The target is a response regulator from Bacteroidota.

Target sequence: MSKVDKILVYLADDDFDDRELFVDALSELPLSTEILQFSNGIELMDCLFTNKTLPHIIFLDLFMPYMDGFDCLLDIRNFTKFKNIKIVVYSSVFQEREVRQLREDGANGYIQKPNSYIVLKNLIYKAIHSLSSQPNESSHFEILI

Starting minibinder sequence: RRRRRRRTPLERALERAREEFFEEKAEAADNDENDEYFLARYAELLRKQKRKIRRAIRRARRR

Backbone model:
Amino acid sequence: MSKVDKILVYLADDDFDDRELFVDALSELPLSTEILQFSNGIELMDCLFTNKTLPHIIFLDLFMPYMDGFDCLLDIRNFTKFKNIKIVVYSSVFQEREVRQLREDGANGYIQKPNSYIVLKNLIYKAIHSLSSQPNESSHFEILI
Amino acid sequence: RRRRRRRTPLERALERAREEFFEEKAEAADNDENDEYFLARYAELLRKQKRKIRRAIRRARRR
């Protein structure tokens, strides 16, 4: 069978410009992907419960209207159905104590939104590429600055 | 007590909908979280919340 199976990506972020930048960066990477975008946590969660195909990875902004990323992370990790989804927090704010709590709550990575488009492309690539890497890592949590 | 800034009617409606959502979710979670009924109820609460949000926004933007 072909190794060109598409990687299903979800992006939840309420900032339209940040979503467009992410999509552009992703489209330029040498990866076969499909992306769904959500502007808030309620829409993200509804899609997760409705769609028969689950994403391989979710990039999750923390501060969104109606239901924020902290709440989404907790609820996603409460359901065995979603246990294998990689969740990378994608936020403009970095605080060590918050990142530590996100790790304890089941996030698999943290990206601080960079100021450089080239850096953004590299961080997205690294987060998605690790889906195929060896599971010998001692931690399921990566900080990608 | 969470009152603070000059909240618009839309902001108040959305805050109430958020509070109701989390209260109803907590009540549903009294059952086992892996229970098929909890999964179905949570999905129903999500659909209800989407409708509440959309309705509140439409009312605030009427012509």

Every structure and outcome described here is a model's prediction, not an experimental result.

## Variant 1: L14I

Applied to the starting binder, our first parent, L14I is predicted to be detrimental to binding. Leu14, in the binder's helix 1, rests against target Tyr66, and isoleucine keeps that contact. The losses appear elsewhere: binder Phe21, Leu46 and Lys50 lose their packing against target Ile42, Phe49 and Glu43, respectively. Isoleucine branches at the beta carbon, next to the backbone, which may alter how the helix sits. The parent keeps Leu14.

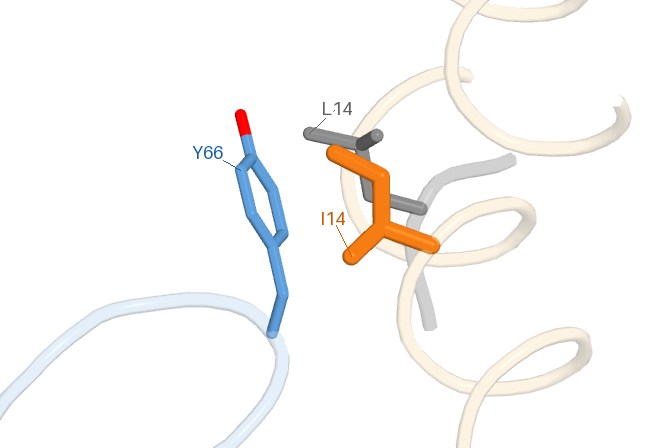
L14I beside target Tyr66, with the old side chain in gray, the new one in orange and the target in blue. These views use one predicted model apiece and draw its polar contacts as dashes; only those that persist from model to model count as bonds in the text.

## Variant 2: R54N

The R54N variant has a predicted affinity similar to the parent's. Arg54, in the binder's helix 2, forms a salt bridge with target Glu43, whereas the shorter, uncharged asparagine makes no lasting contact. The bridge apparently contributes little, as is common when water competes for charged groups. The substitution is not carried forward.

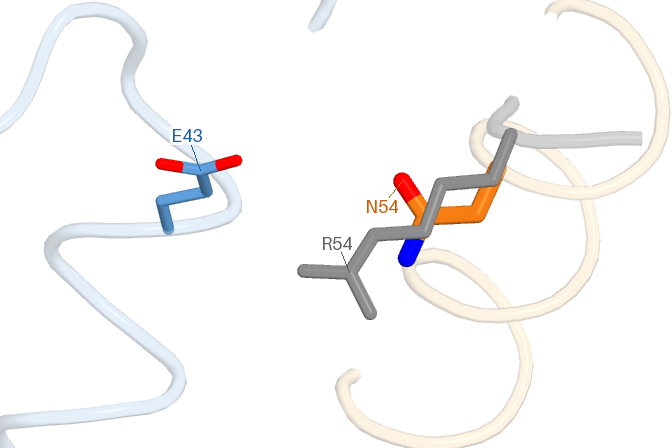
R54N near target Glu43.

## Variant 3: R54E

Modelled against the target, R54E shows essentially no change in affinity. Reversing the charge removes the bridge to target Glu43, and binder Lys50 also loses its packing against target Asp46. We might expect two glutamates to repel, but the new one does not settle against the target and perhaps turns toward solvent. The parent is unchanged.

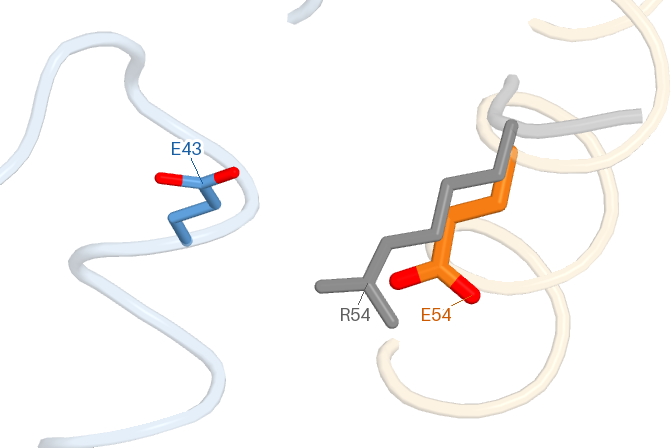
R54E near target Glu43.

## Variant 4: Y42I

The Y42I substitution is predicted to be strongly detrimental to binding. In the parent, Tyr42 of helix 2 lies against target Met45, Phe49, Asp75 and Phe79 and forms a hydrogen bond to Asp75. With isoleucine, the binder cannot be placed reliably on the target. A smaller, branched side chain probably cannot cover this largely hydrophobic patch as a flat ring does. The variant is dropped.

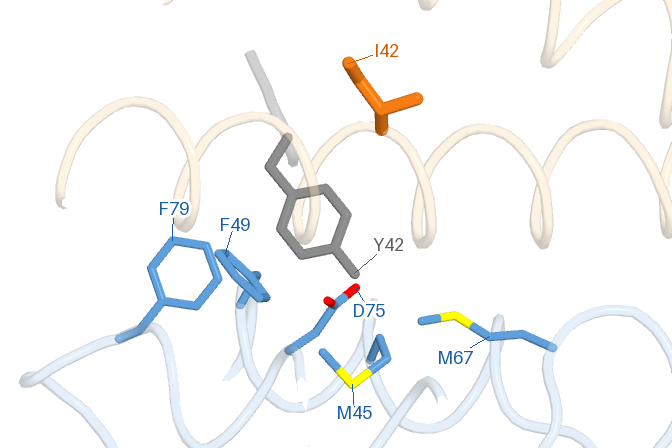
Y42I laid onto the parent's pose, with target Met45, Phe49, Met67, Asp75 and Phe79.

## Variant 5: R18L

For R18L, predicted affinity is far lower than the parent's. Arg18, in the binder's helix 1, only grazes target Tyr66 and Asp71, yet replacing it leaves the binding geometry uncertain. Such slight contacts do not explain so large a loss. One possibility is that the positive charge complements the acidic target surface nearby without needing a close pairing. Arg18 stays.

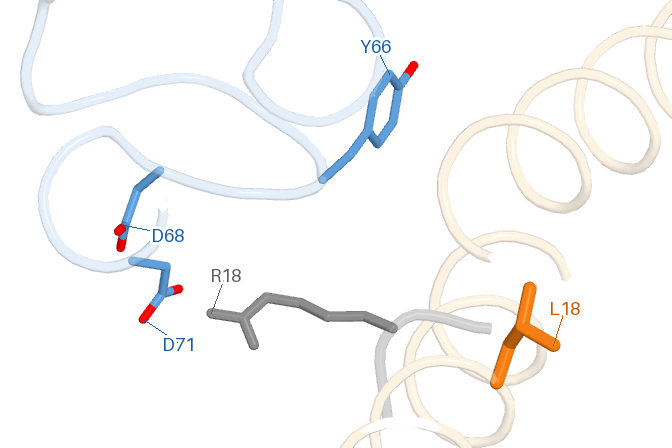
R18L laid onto the parent's pose, with target Tyr66, Asp68 and Asp71.

## Variant 6: L14V

Against the target, L14V gives a large loss in computed affinity. Valine still reaches target Tyr66, but binder Phe21, Leu46 and Lys50 lose the same packing as in L14I. A new salt bridge from binder Arg47 to target Asp46 does not compensate. Both replacements are beta-branched and favor a helix less than leucine does, and valine's smaller size may explain why it fares worse. The parent retains leucine.

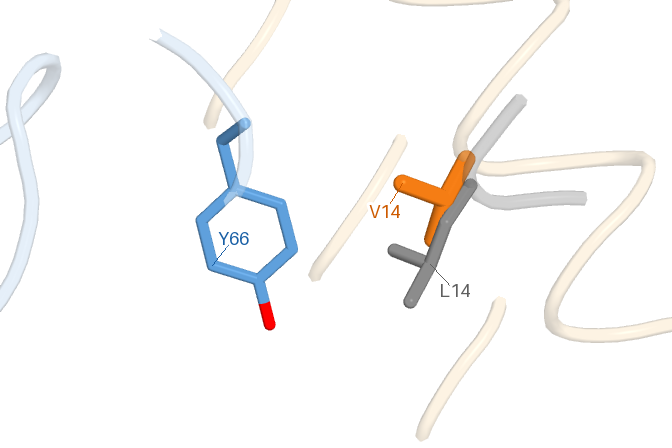
L14V beside target Tyr66.

## Variant 7: F21T

In this binder, F21T is predicted to be highly detrimental to binding. Phe21 extends from helix 1 to meet target Ile42 and Met67, both hydrophobic. The threonine variant has no well-defined placement on the target. Being small, polar and beta-branched, threonine plausibly gives up nonpolar surface and some helix stability together. The substitution is discarded.

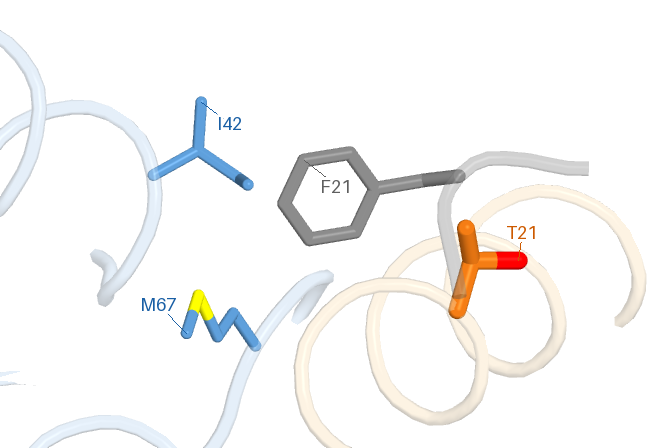
F21T laid onto the parent's pose, with target Ile42 and Met67.

## Variant 8: K25L

Compared with the parent, K25L has much lower predicted affinity. Lys25, in the binder's helix 1, lies along target Asp75 and forms a salt bridge with it. Leucine offers hydrocarbon but no charge, and the modelled complex becomes unreliable. The likely lesson is that this target carboxylate needs a polar or positive partner when the binder closes over it. Lys25 is retained.

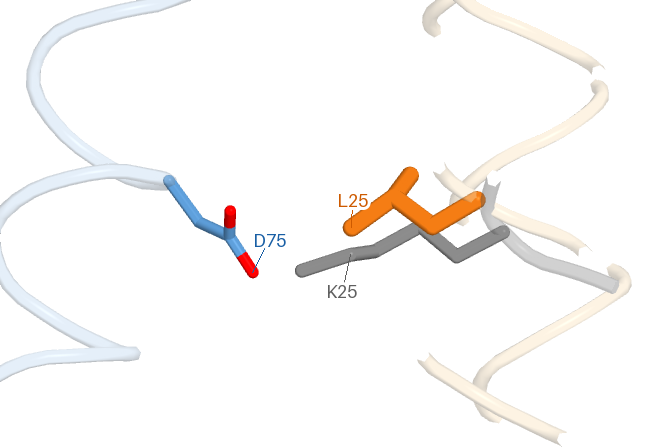
K25L beside target Asp75.

## Variant 9: F38T

The F38T variant shows no appreciable change in modelled affinity. Phe38, in the binder's helix 2, touches target Phe79, and so does the threonine that replaces it. Binder Leu39 also picks up a contact with target Phe82. The same exchange was costly at position 21, so the value of a ring evidently depends on where it sits. With no clear gain, the parent keeps Phe38.

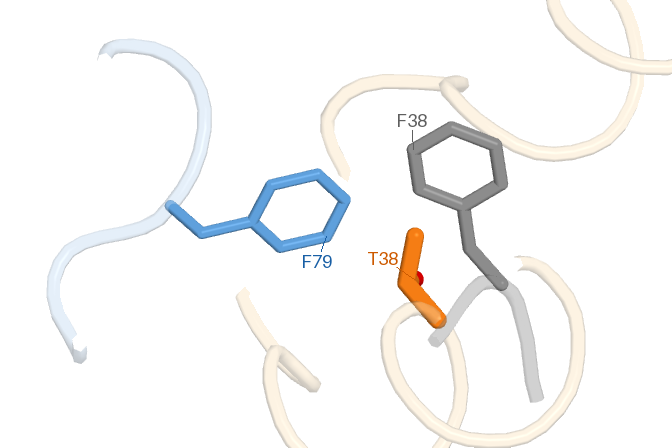
F38T beside target Phe79.

## Variant 10: L39A

Applied to this binder, L39A is predicted to be beneficial for binding. Leu39, in helix 2, contacts target Phe49 and Phe79, while alanine touches only Phe79. A lost contact does not itself explain an improvement. Leucine may crowd the target's rings, and alanine may relieve that crowding while supporting the helix well. The L39A variant becomes the parent.

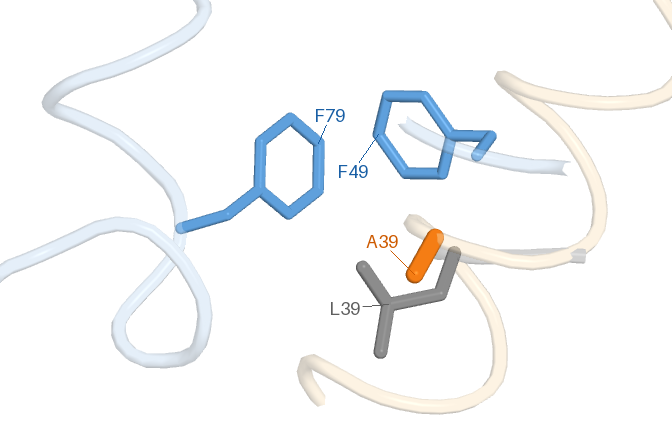
L39A with target Phe49 and Phe79.

## Variant 11: Y42V

Relative to the new parent, Y42V has far lower predicted affinity. Before the substitution, binder Tyr42 still spans target Met45, Phe49, Asp75 and Phe79, with its hydrogen bond to Asp75. Valine, like isoleucine before it, leaves no dependable binding arrangement. Hydrophobic character alone seems insufficient here, at least in a short, beta-branched side chain. The variant is set aside.

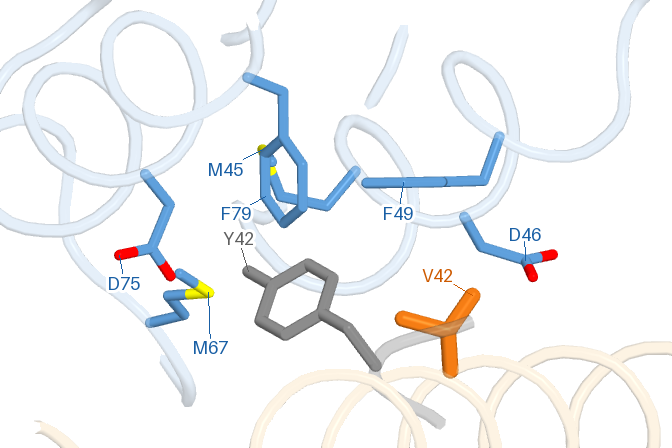
Y42V laid onto the parent's pose, with target Met45, Asp46, Phe49, Met67, Asp75 and Phe79.

## Variant 12: R54K

Modelled against the target, R54K leaves affinity about the same. In this parent, Arg54 only brushes target Glu43, and lysine finds no consistent partner. Neutral, negative and positive replacements have now given similar results, which suggests that binder position 54 is peripheral to the interface. The parent stays as it is.

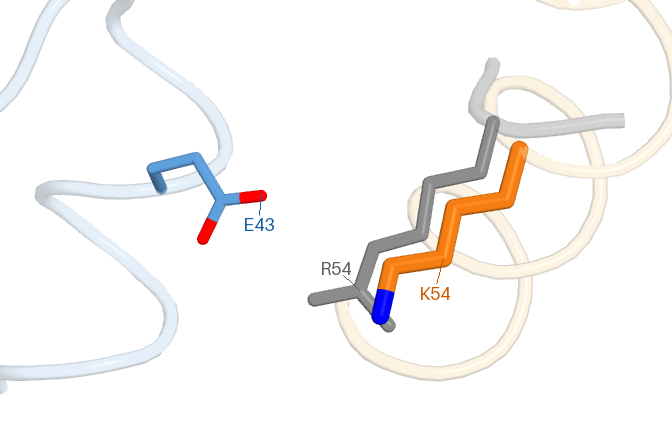
R54K near target Glu43.

## Variant 13: Y42F

The Y42F substitution is predicted to benefit binding. Removing the hydroxyl eliminates the hydrogen bond to target Asp75. The ring stays against target Phe49, Asp75 and Phe79, though it leaves Met45.

The binder also shifts on the target. Its Arg4, in the N-terminal loop, gains salt bridges to target Asp68 and Asp71 and rests against Phe70. Meanwhile, binder Leu14 leaves target Tyr66, and binder Phe21 leaves target Ile42 and Met67. Read alongside Y42I and Y42V, this suggests that the ring matters and the hydroxyl is dispensable, although we cannot tell which of the changed contacts produces the gain. This variant, carrying L39A and Y42F, becomes the parent.

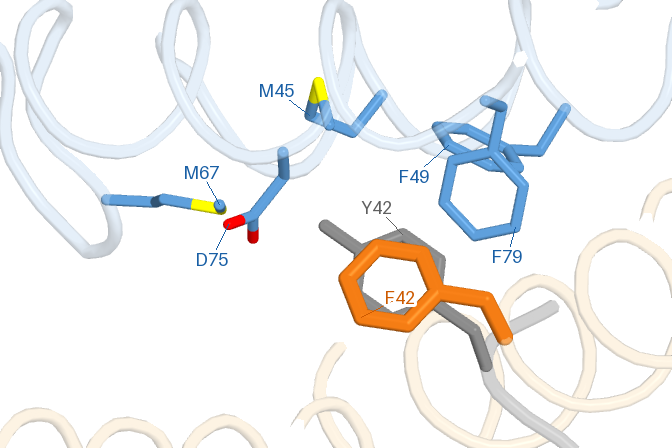
Y42F with target Met45, Phe49, Met67, Asp75 and Phe79.

## Variant 14: R3F

For R3F, predicted affinity is similar to the parent's. Arg3, in the binder's N-terminal loop, forms a salt bridge with target Glu98. Phenylalanine instead lies against target Gln95 and Glu98. The two kinds of contact may be worth about the same, or neither may count for much on a chain end that is likely to be mobile. The substitution is not kept.

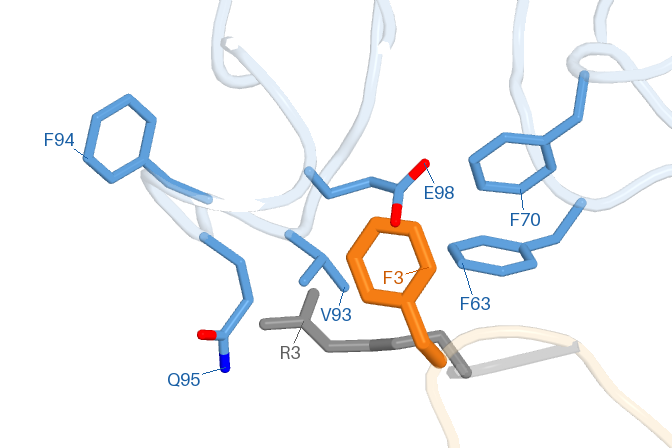
R3F with nearby target residues, including Phe63, Phe70, Gln95 and Glu98.

## Variant 15: F22L

Against the target, F22L brings a large loss in computed affinity. In the shifted pose, Phe22 of the binder's helix 1 contacts target Asp75, Asn78 and Phe79. Leucine reaches only Asn78, and binder Lys25 loses a hydrogen bond to that same residue. The ring probably supplies the breadth needed to reach target Phe79 and hold the neighboring polar groups in register. The parent keeps Phe22.

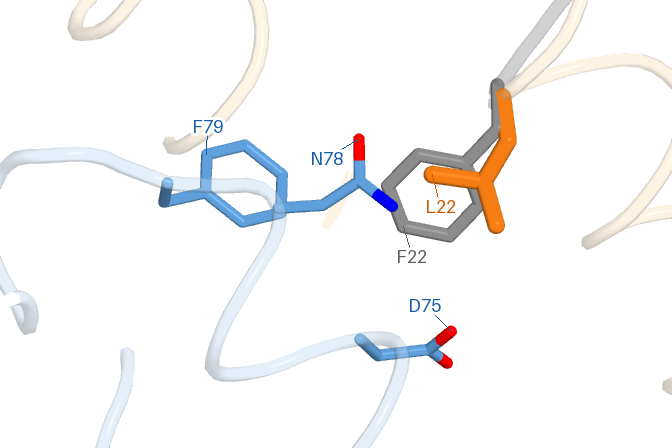
F22L with target Asp75, Asn78 and Phe79.

## Variant 16: R4G

In this binder, R4G is predicted to be neutral for binding. Arg4 pairs with target Asp68 and Asp71 and leans on Phe70, and glycine preserves none of these contacts. They appeared with Y42F, but their removal costs so little that they are unlikely to account for its gain. Other binder arginines may serve the same acidic patch. The parent is unchanged.

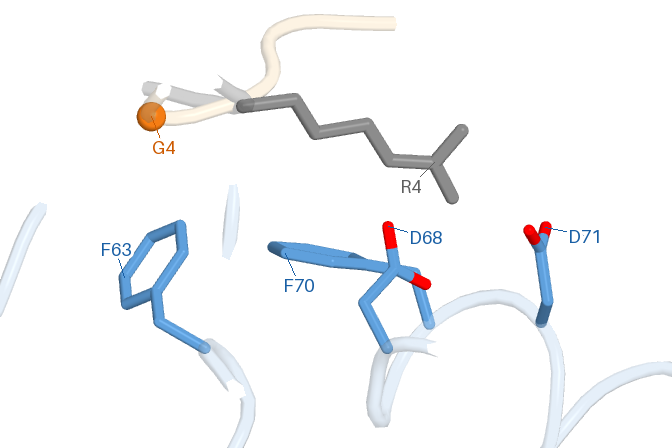
R4G with target Phe63, Asp68, Phe70 and Asp71.

## Variant 17: A39Y

The A39Y variant has far lower predicted affinity than the parent. In the current pose, binder Ala39 fits against both target Phe49 and Phe79. With tyrosine there, no trustworthy arrangement of the complex emerges. Alanine has now outperformed both leucine and tyrosine, consistent with a tight space in which a bulky side chain holds helix 2 away from the target. Ala39 stays.

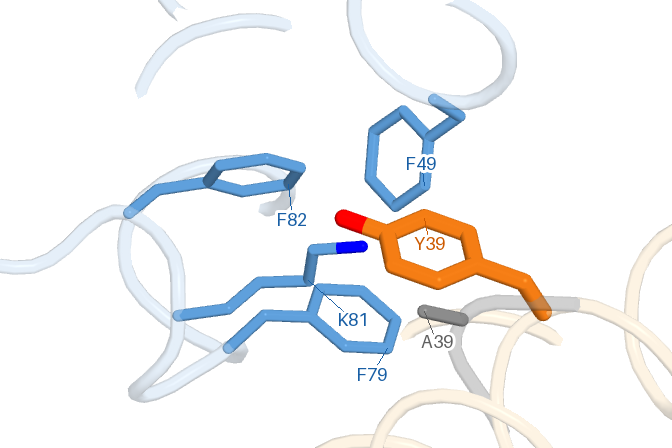
A39Y laid onto the parent's pose, with target Phe49, Phe79, Lys81 and Phe82.

## The final design

The best design carries L39A and Y42F and is predicted to bind far better than the starting binder, with a confidently modelled interface.

Final sequence: RRRRRRRTPLERALERAREEFFEEKAEAADNDENDEYFAARFAELLRKQKRKIRRAIRRARRR

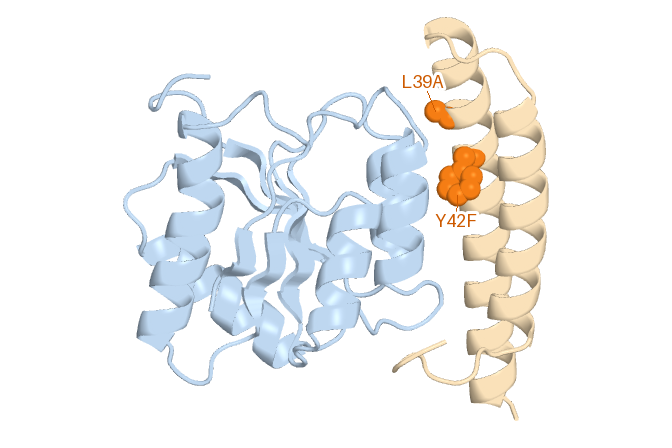
The whole final complex, with the target in pale blue, the binder in pale orange and the substituted side chains, Ala39 and Phe42, as orange spheres.

## What this target wants from a binder

The predictions favor a close fit around target Phe49 and Phe79. Binder position 42 does best with an aromatic ring, phenylalanine ahead of tyrosine, while position 39 does best with the small alanine. On helix 1, phenylalanine is favored at positions 21 and 22, both of which meet target Phe79 in the final model. Leucine is preferred at position 14, which ends up against target Met67.

Positive charge is favored at binder positions 18 and 25. In the final model, Arg18 bridges to target Asp71 and Asp75, while Lys25 forms hydrogen bonds with target Asn78 and lies against Phe79. Bear in mind that positions 14, 18, 21 and 25 were varied only before the pose shifted. Other contacts, such as binder Leu46 with target Met45 and Phe49, or binder Lys50 with target Glu43 and Asp46, remain untested.

Binder positions 3, 4, 38 and 54 tolerate the substitutions tried, so a visible salt bridge or ring contact need not be an important one. What the predictions disfavor is beta-branching at 14 or 42, loss of the ring at 21, 22 or 42, leucine in place of the charges at 18 or 25, and bulk at 39.